The target is a HEAT repeat domain-containing protein from an unclassified Pseudanabaena, possibly just one domain of it: MNYSETLLKLCILGLKGDDPVVQQSAISNLGQLANTPYADSALEIILEVANSKKVTVRVQVASALRNFEDPRVESALVKLRNDSDYRVVAATLEWLT

The starting binder is a nanobody, numbered sequentially along its chain: QVQLQESGGGLVQAGGSLRLSCAASGGTFSTKVMAWFRQAPGKAREFAAGISSNGGSTDYEDSVKGRFTISRDNAKNTMYLQMNSLKPEDTAVYYCAASPYIPGSTLDEEELYLYWGKGTQVTVSS

A model of the two together, with the target as the first chain:
Amino acid sequence: MNYSETLLKLCILGLKGDDPVVQQSAISNLGQLANTPYADSALEIILEVANSKKVTVRVQVASALRNFEDPRVESALVKLRNDSDYRVVAATLEWLT
Amino acid sequence: QVQLQESGGGLVQAGGSLRLSCAASGGTFSTKVMAWFRQAPGKAREFAAGISSNGGSTDYEDSVKGRFTISRDNAKNTMYLQMNSLKPEDTAVYYCAASPYIPGSTLDEEELYLYWGKGTQVTVSS
């Protein structure tokens, strides 16, 4: 197995747990797959967890989305920019600077 | 987030049939690979059947081949398991599972299924 495939599988295992630190690391690592054959799978997973009840997860989603060039990123960022938590909104604005 | 809800379980005599349904909500169903896993009393959960996102590929555990048929209707966001010629050994809790497609994976890799239903009991009596 190659490194990127192994990393994707580890990210999925991390997201299946309930430790927010592990989940944040998994989402960050999914972002690292943006320029690999696994980019579509990684992005789909990131988008699926964008509605997490955990603020820290939603913040990490906003950060990871910047690594992808895909039409779905813009629509997801619009939703996160309207998040009820200011930390999530702030994470989406890092792109403007 | 995708949420999965199984239905159609129950008590049936050996030789009988049941059809399980798995309804999906809260996400995109048509892009997901889907599967049924089952857990018999005192045993580990095991793969029973899987289906690709467009329904073009299916896979079955050897003991259910020819008796079980997995299908999906993406317009209704629902996956089905038609179970015929049921045996007492088929008694288990049946779980619906879903995940985004992952290149290089197979339908029977339990660890790669991100979303799970709560399960439905199937009991096959002698």
């Amino acid at each position: 197995m190659n490194y990127s495939e192994t990393l994707l599988k580890l990210c999925i295992l991390g997201l299946k747990g309930d430790d927010p630190v592990v989940q944040q690391s998994a989402i960050s690592n999914l972002g690292q797959l943006a320029n690999t054959p696994y980019a579509d799978s990684a992005l789909e997973i990131i988008l699926e967890v964008a509605n997490s009840k955990k603020v820290t997860v939603r913040v990490q989603v906003a950060s990871a989305l910047r690594n992808f060039e895909d039409p779905r990123v813009e629509s997801a960022l619009v939703k996160l920019r309207n998040d009820s938590d200011y930390r999530v909104v702030a994470a989406t604005l890092e792109w403007l600077t | 987030q995708v949420q999965l809800q199984e239905s159609g379980g129950g008590l049936v005599q050996a030789g009988g049939s049941l059809r399980l349904s798995c309804a999906a909500s809260g996400g995109t169903f048509s892009t997901k690979v889907m599967a049924w896993f089952r857990q018999a009393p005192g045993k580990a959960r095991e793969f029973a059947a899987g289906i690709s996102s467009n329904g073009g590929s299916t896979d079955y555990e050897d003991s259910v081949k020819g008796r079980f048929t997995i299908s999906r209707d993406n317009a209704k966001n629902t996956m089905y398991l038609q179970m015929n010629s049921l045996k007492p050994e088929d008694t288990a809790v049946y779980y619906c599972a879903a995940s985004p497609y992952i290149p290089g994976s197979t339908l029977d890799e339990e660890e790669l299924y991100l979303y799970w239903g709560k399960g439905t009991q199937v009991t096959v009596s002698s």

The site is mostly helical. The target offers greasy side chains (Leu8, Ile12, Leu15, Ile45), positive charges (Lys9, Lys16), negative ones (Glu44, Glu48) and a loop bearing Tyr38. The nanobody meets them with CDR1 and CDR3. All structures and binding effects here come from computation, not measurement. Each mutant is compared with the template, the best design so far.

## Mutant 1

What happens to binding with Y101P + S105A + L107F? It is predicted to go down.

In CDR3, Pro101 keeps the backbone hydrogen bond to the target's Ser41, Ala105 grazes the target's Glu5 and Lys9, and position 107 still has no lasting contact. These contacts don't explain the drop.

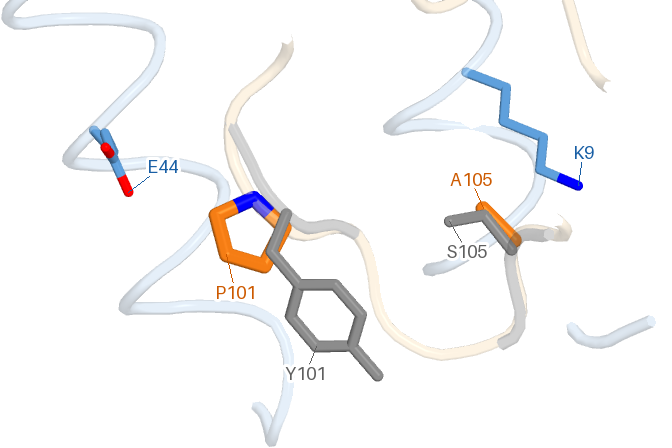
Y101P and S105A near the target's Lys9 and Glu44, with old side chains gray, new ones orange and target residues blue. Here and below, any dashes link polar atoms that lie close in one sampled model; only those that persist from model to model count as bonds in the text.

## Mutant 2

What would you predict for I102L + L114I? Complex formation is predicted to be strongly disfavoured.

Leu102 still rests on the target's Leu8 and Ile12. But where Leu114 sat against the target's Leu15, Ile114 only brushes other residues. Branching closer to the backbone may spoil the fit.

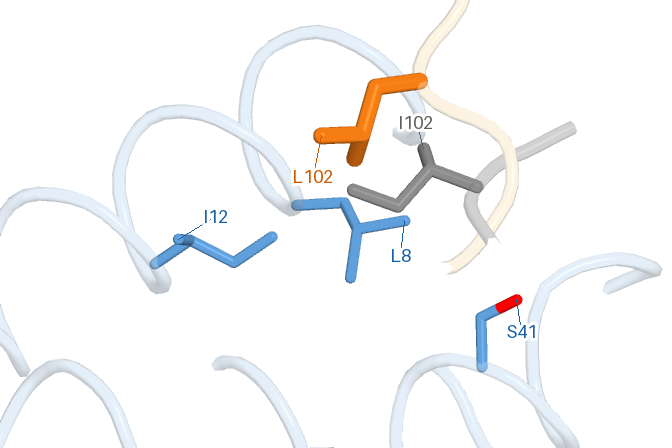
I102L beside the target's Leu8, Ile12 and Ser41.

## Mutant 3

Is T28I + L114T an improvement or a regression? A large predicted regression.

CDR1's Thr28 was skimming the target's Glu48, and Leu114 lay on its Leu15. The mutant cannot be placed reliably, so there are no new contacts to read. Small, polar threonine is plausibly a poor partner for Leu15.

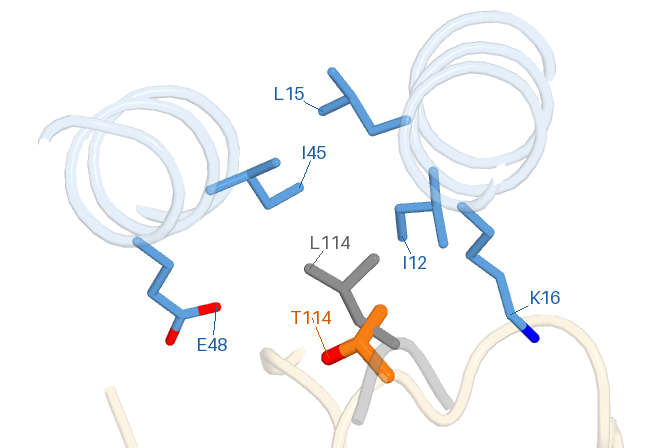
L114T among the target's Ile12, Leu15, Lys16, Ile45 and Glu48.

## Mutant 4

How does binding respond to P100V + Y101S? It likely goes up, and both edits enter the template.

Val100 lies against the target's Glu44 and Ile45, as proline did, and Ser101 keeps the backbone bond to its Ser41. Valine may fit more snugly, but the unchanged partners leave the cause open.

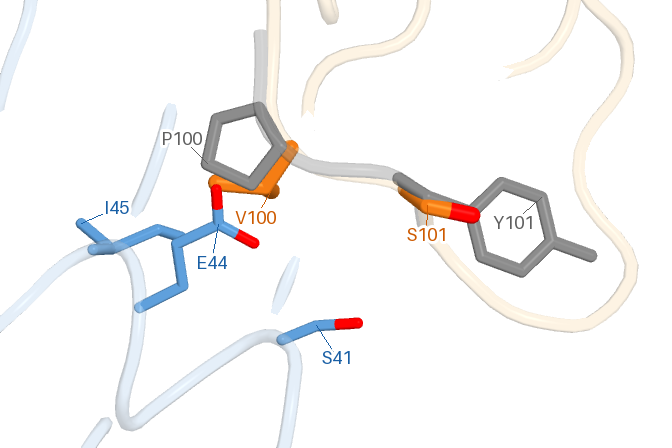
P100V and Y101S beside the target's Ser41, Glu44 and Ile45.

## Mutant 5

What does T28I + P103L do to complex formation? It is predicted to be heavily disfavoured.

No dependable binding arrangement emerges. Pro103 was nestled against the target's Tyr38, and proline rings pair well with aromatics. Losing that pairing may hurt, though the edit at Thr28, beside the target's Glu48, could too.

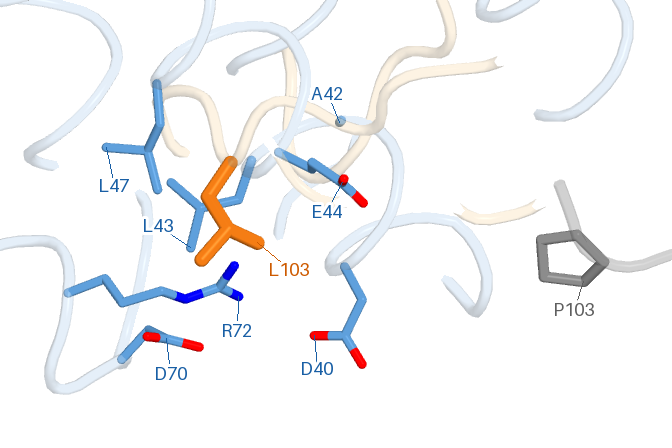
P103L overlaid on the template's pose, with target residues including Asp40, Leu43 and Glu44.

## Mutant 6

Does S101Y + L107F + Y115F improve on the template or regress? It is a predicted improvement, and all three edits carry forward.

The restored Tyr101 keeps its backbone bond, and Phe107 has no stable contact. Phe115 lacks the hydroxyl that hydrogen-bonded to the target's Glu48, but still leans on that residue. Glu48 also gains packing from the binder's Gln1 and backbone hydrogen bonds with Val2 and Thr28, which may more than repay the loss.

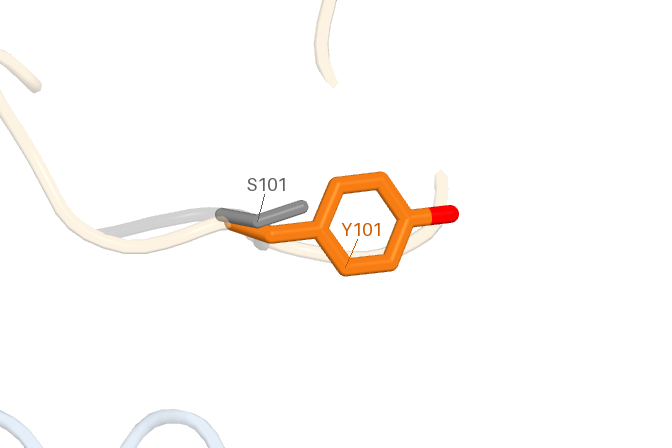
S101Y, with no target residue close enough to draw.

## Mutant 7

What happens to binding with T28S + K32H + L114F? It likely falls sharply.

Ser28 drops the bond to the target's Glu48, and His32 gives up CDR1's salt bridges to Glu44 and Glu48, as might be expected of a mostly neutral side chain. Leu114 by now covers the target's Ile12, Leu15 and Lys16, whereas Phe114 trades Ile12 for Val49. The binder's Gln1 also lets go of Glu48.

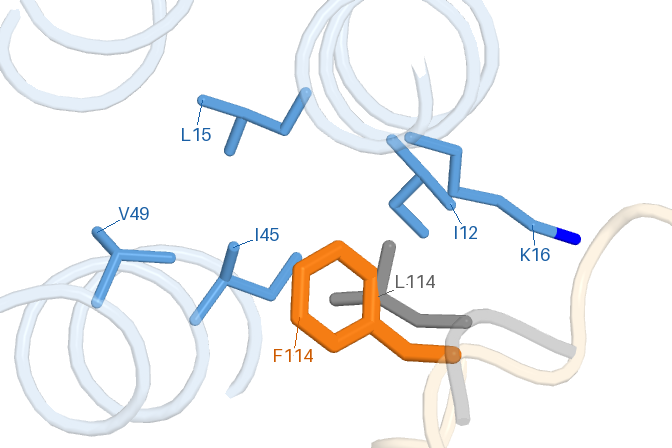
L114F among the target's Ile12, Leu15, Lys16, Ile45 and Val49.

## Mutant 8

What would you expect from G27N + L114F? The complex is predicted to be much less favoured.

CDR1's Gly27 only grazed the target's Glu48, and Asn27 holds no contact. Phe114 again swaps the target's Ile12 for Val49, and the binder's Gln1 again detaches. The repetition suggests that the ring is a poor fit.

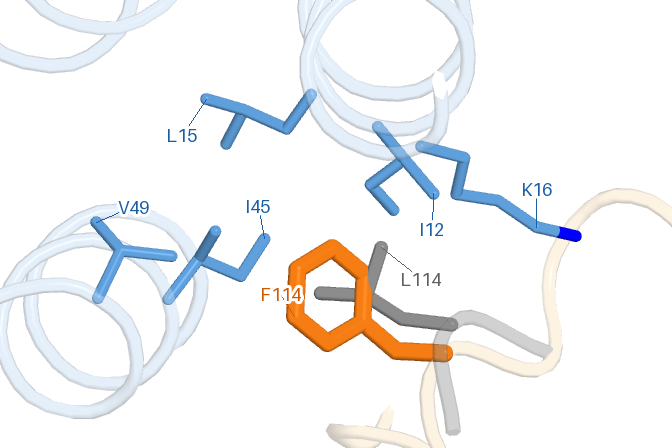
L114F with the target's Ile12, Leu15, Lys16, Ile45 and Val49.

## Mutant 9

Is S99G + Y101N + F115Y a step forward or back? A long step back, by prediction.

CDR3's position 99 stays out of steady contact, and Asn101 keeps the backbone bond. Tyr115 regains its hydrogen bond to the target's Glu48, while the binder's Gln1 loses hold there. The hydroxyl may compete with the nanobody's N-terminus, though glycine could also loosen the loop.

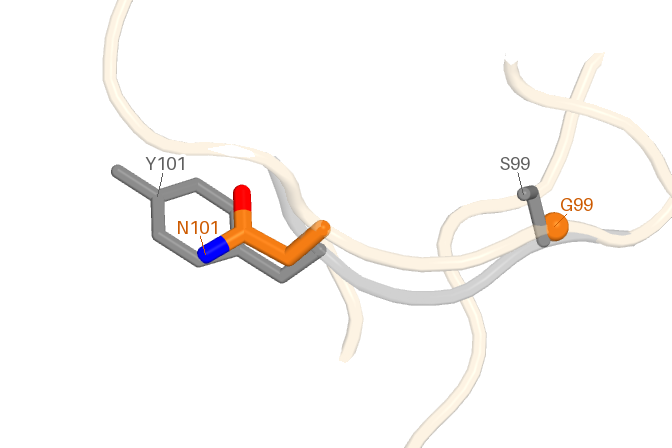
Y101N and S99G, with no target residue within drawing range.

## Mutant 10

Where does binding go with V100A + L114F? It is expected to drop steeply.

Val100 now spans the target's Ser41, Glu44 and Ile45, and the shorter alanine misses Ser41. Phe114 once more leaves the target's Ile12 for Val49, and the binder's Gln1 and Val2 lose their hydrogen bonds to Glu48.

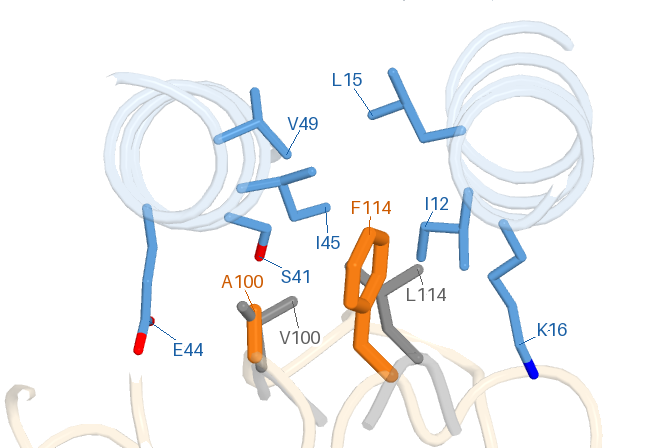
L114F and V100A with target residues including Ile12, Leu15, Ser41 and Ile45.

## Mutant 11

How would K32N + Y113R + F115P affect complex formation? It is predicted to be strongly disfavoured.

The nanobody binds in a different pose, with no edited residue in lasting contact. Gone are Lys32's salt bridges, which neutral asparagine cannot make, Tyr113's backbone bond to the target's Lys16, and Phe115's packing on its Glu48.

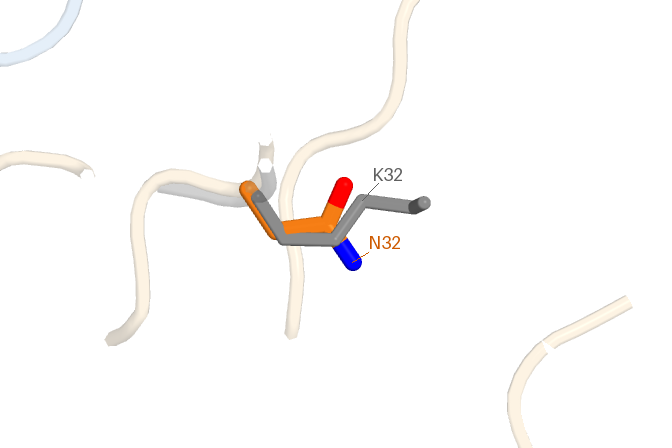
K32N, with the old binder overlaid on the new pose and no target residue near enough to draw.

## Mutant 12

Is V100G + Y101K + L114F an improvement or a regression? A predicted regression.

The pose shifts. Gly100, with no side chain, makes only glancing contact. Lys101's backbone bond moves from the target's Ser41 to Asp40, and Phe114 leaves its Lys16 for Ile45 and Glu48. The binder's Glu109 ends up near the target's Glu5, a potentially repulsive pairing.

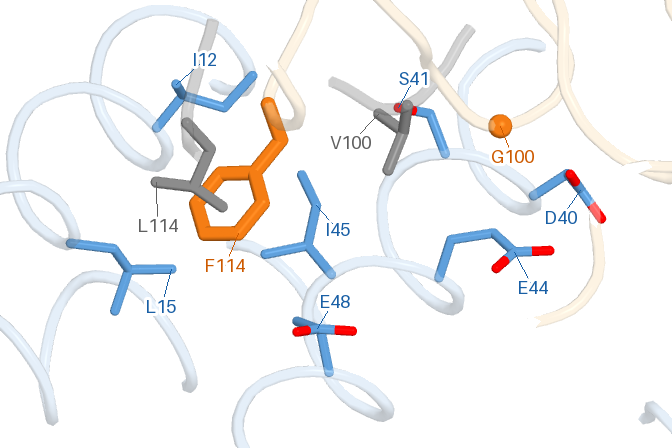
L114F and V100G with target residues including Ile12, Leu15, Asp40 and Ile45.

## Mutant 13

What happens to binding with T28Y + V100L + P103Y? It likely goes far down.

No trustworthy pose is found. All three edits enlarge residues that already touched the target, at its Glu48, Ile45 and Tyr38 respectively, so crowding is a reasonable guess.

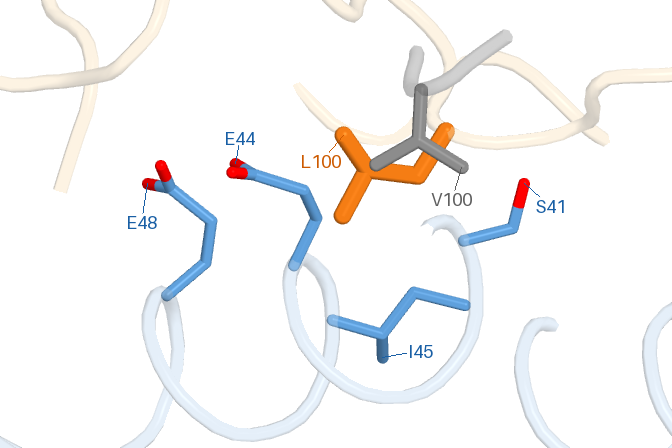
V100L beside the target's Ser41, Glu44, Ile45 and Glu48.

## Mutant 14

What would you predict for Y101K + L112V? Complex formation is predicted to be favoured, and the template takes both edits.

Lys101 keeps the backbone bond to the target's Ser41, and CDR3's Val112 sits against its Lys9, just as leucine did. The contacts offer no clear reason for the gain.

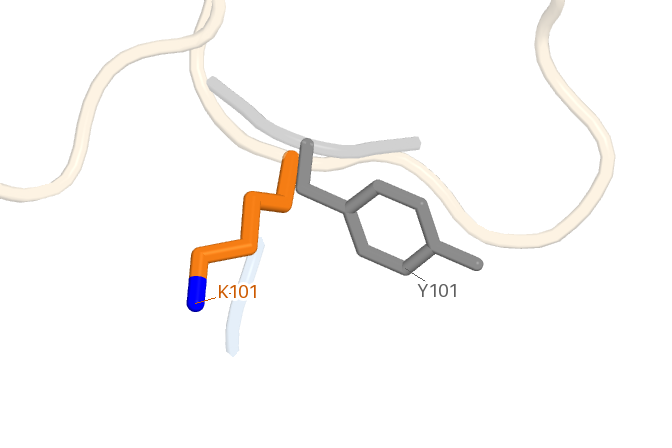
Y101K, with no target residue close enough to show.

## Mutant 15

Does T28I + E111T advance on the template or fall behind? It is predicted to fall far behind.

Ile28 loses the backbone bond to the target's Glu48. Short, uncharged Thr111 forfeits both a salt bridge to the target's Lys9 and a backbone bond to its Lys16, and the binder's Glu109 loses its own bridge to Lys9. Extra packing on the target's Ile12 and Leu13 apparently cannot compensate.

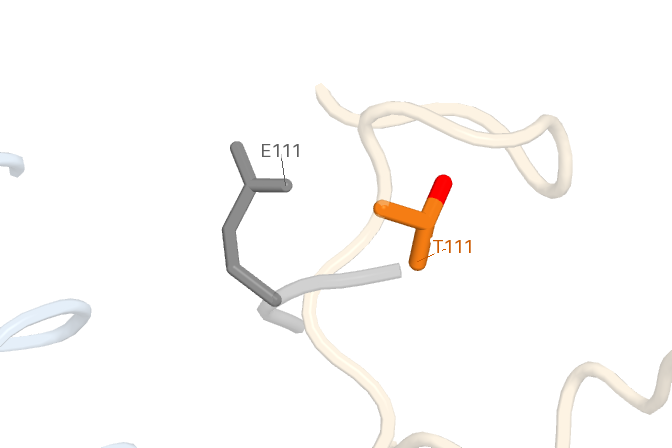
E111T, with the old binder overlaid on the new pose and no target residue in drawing range.

## Mutant 16

How does binding change with T31L + Y113V? It likely drops a long way.

The mutant finds no convincing placement. CDR1's Thr31 hydrogen-bonded to the target's Glu44, which a leucine side chain cannot do, and valine may disturb the backbone bond from position 113 to the target's Lys16.

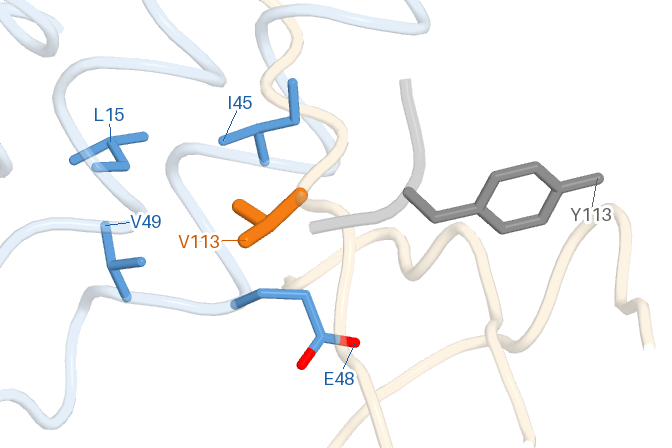
Y113V overlaid on the template's pose, near the target's Leu15, Ile45, Glu48 and Val49.

## What this target wants

The best design is mutant 14, carrying P100V + Y101K + L107F + L112V + Y115F: QVQLQESGGGLVQAGGSLRLSCAASGGTFSTKVMAWFRQAPGKAREFAAGISSNGGSTDYEDSVKGRFTISRDNAKNTMYLQMNSLKPEDTAVYYCAASVKIPGSTFDEEEVYLFWGKGTQVTVSS

It is predicted to bind far better than the start, with a confidently modelled interface.

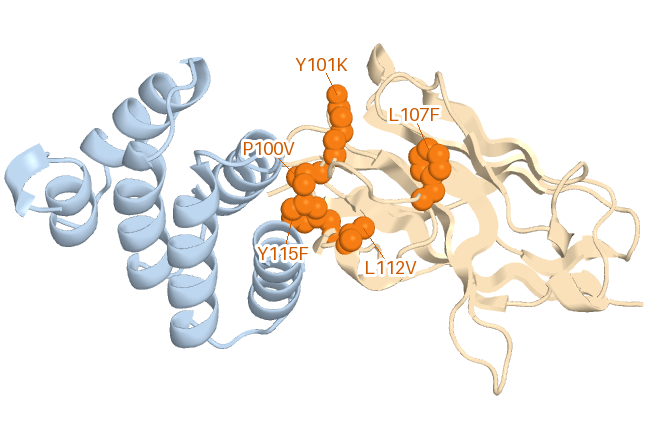
The whole final complex, with the target pale blue, the binder pale orange and side chains that differ from the start as orange spheres.

Every mutant combines edits, so preferences at single positions are inferences. The predictions favour charge matching on both sides of the site: the binder's Lys32 against the target's Glu44 and Glu48, and its Glu109 and Glu111 against Lys9. They also favour a well-surrounded Glu48, held by the binder's Gln1, Val2, Thr28 and Phe115, with Thr31 hydrogen-bonding to nearby Glu44.

The packing positions seem to need nonpolar side chains of just the right shape: Val100 on the target's Ile45, Ile102 and Pro103 around its Leu8 and Tyr38, Val112 on its Lys9, and Leu114 across its Ile12, Leu15 and Lys16. Binder positions 101 and 113 bond through the backbone, and 101 accepts serine, tyrosine or lysine in improved designs.

The predictions argue against removing those charges, swapping valine at 100 for something smaller or bulkier, and replacing Thr28, Pro103, Tyr113 or Leu114. Every mutant that tries one of these falls behind its template.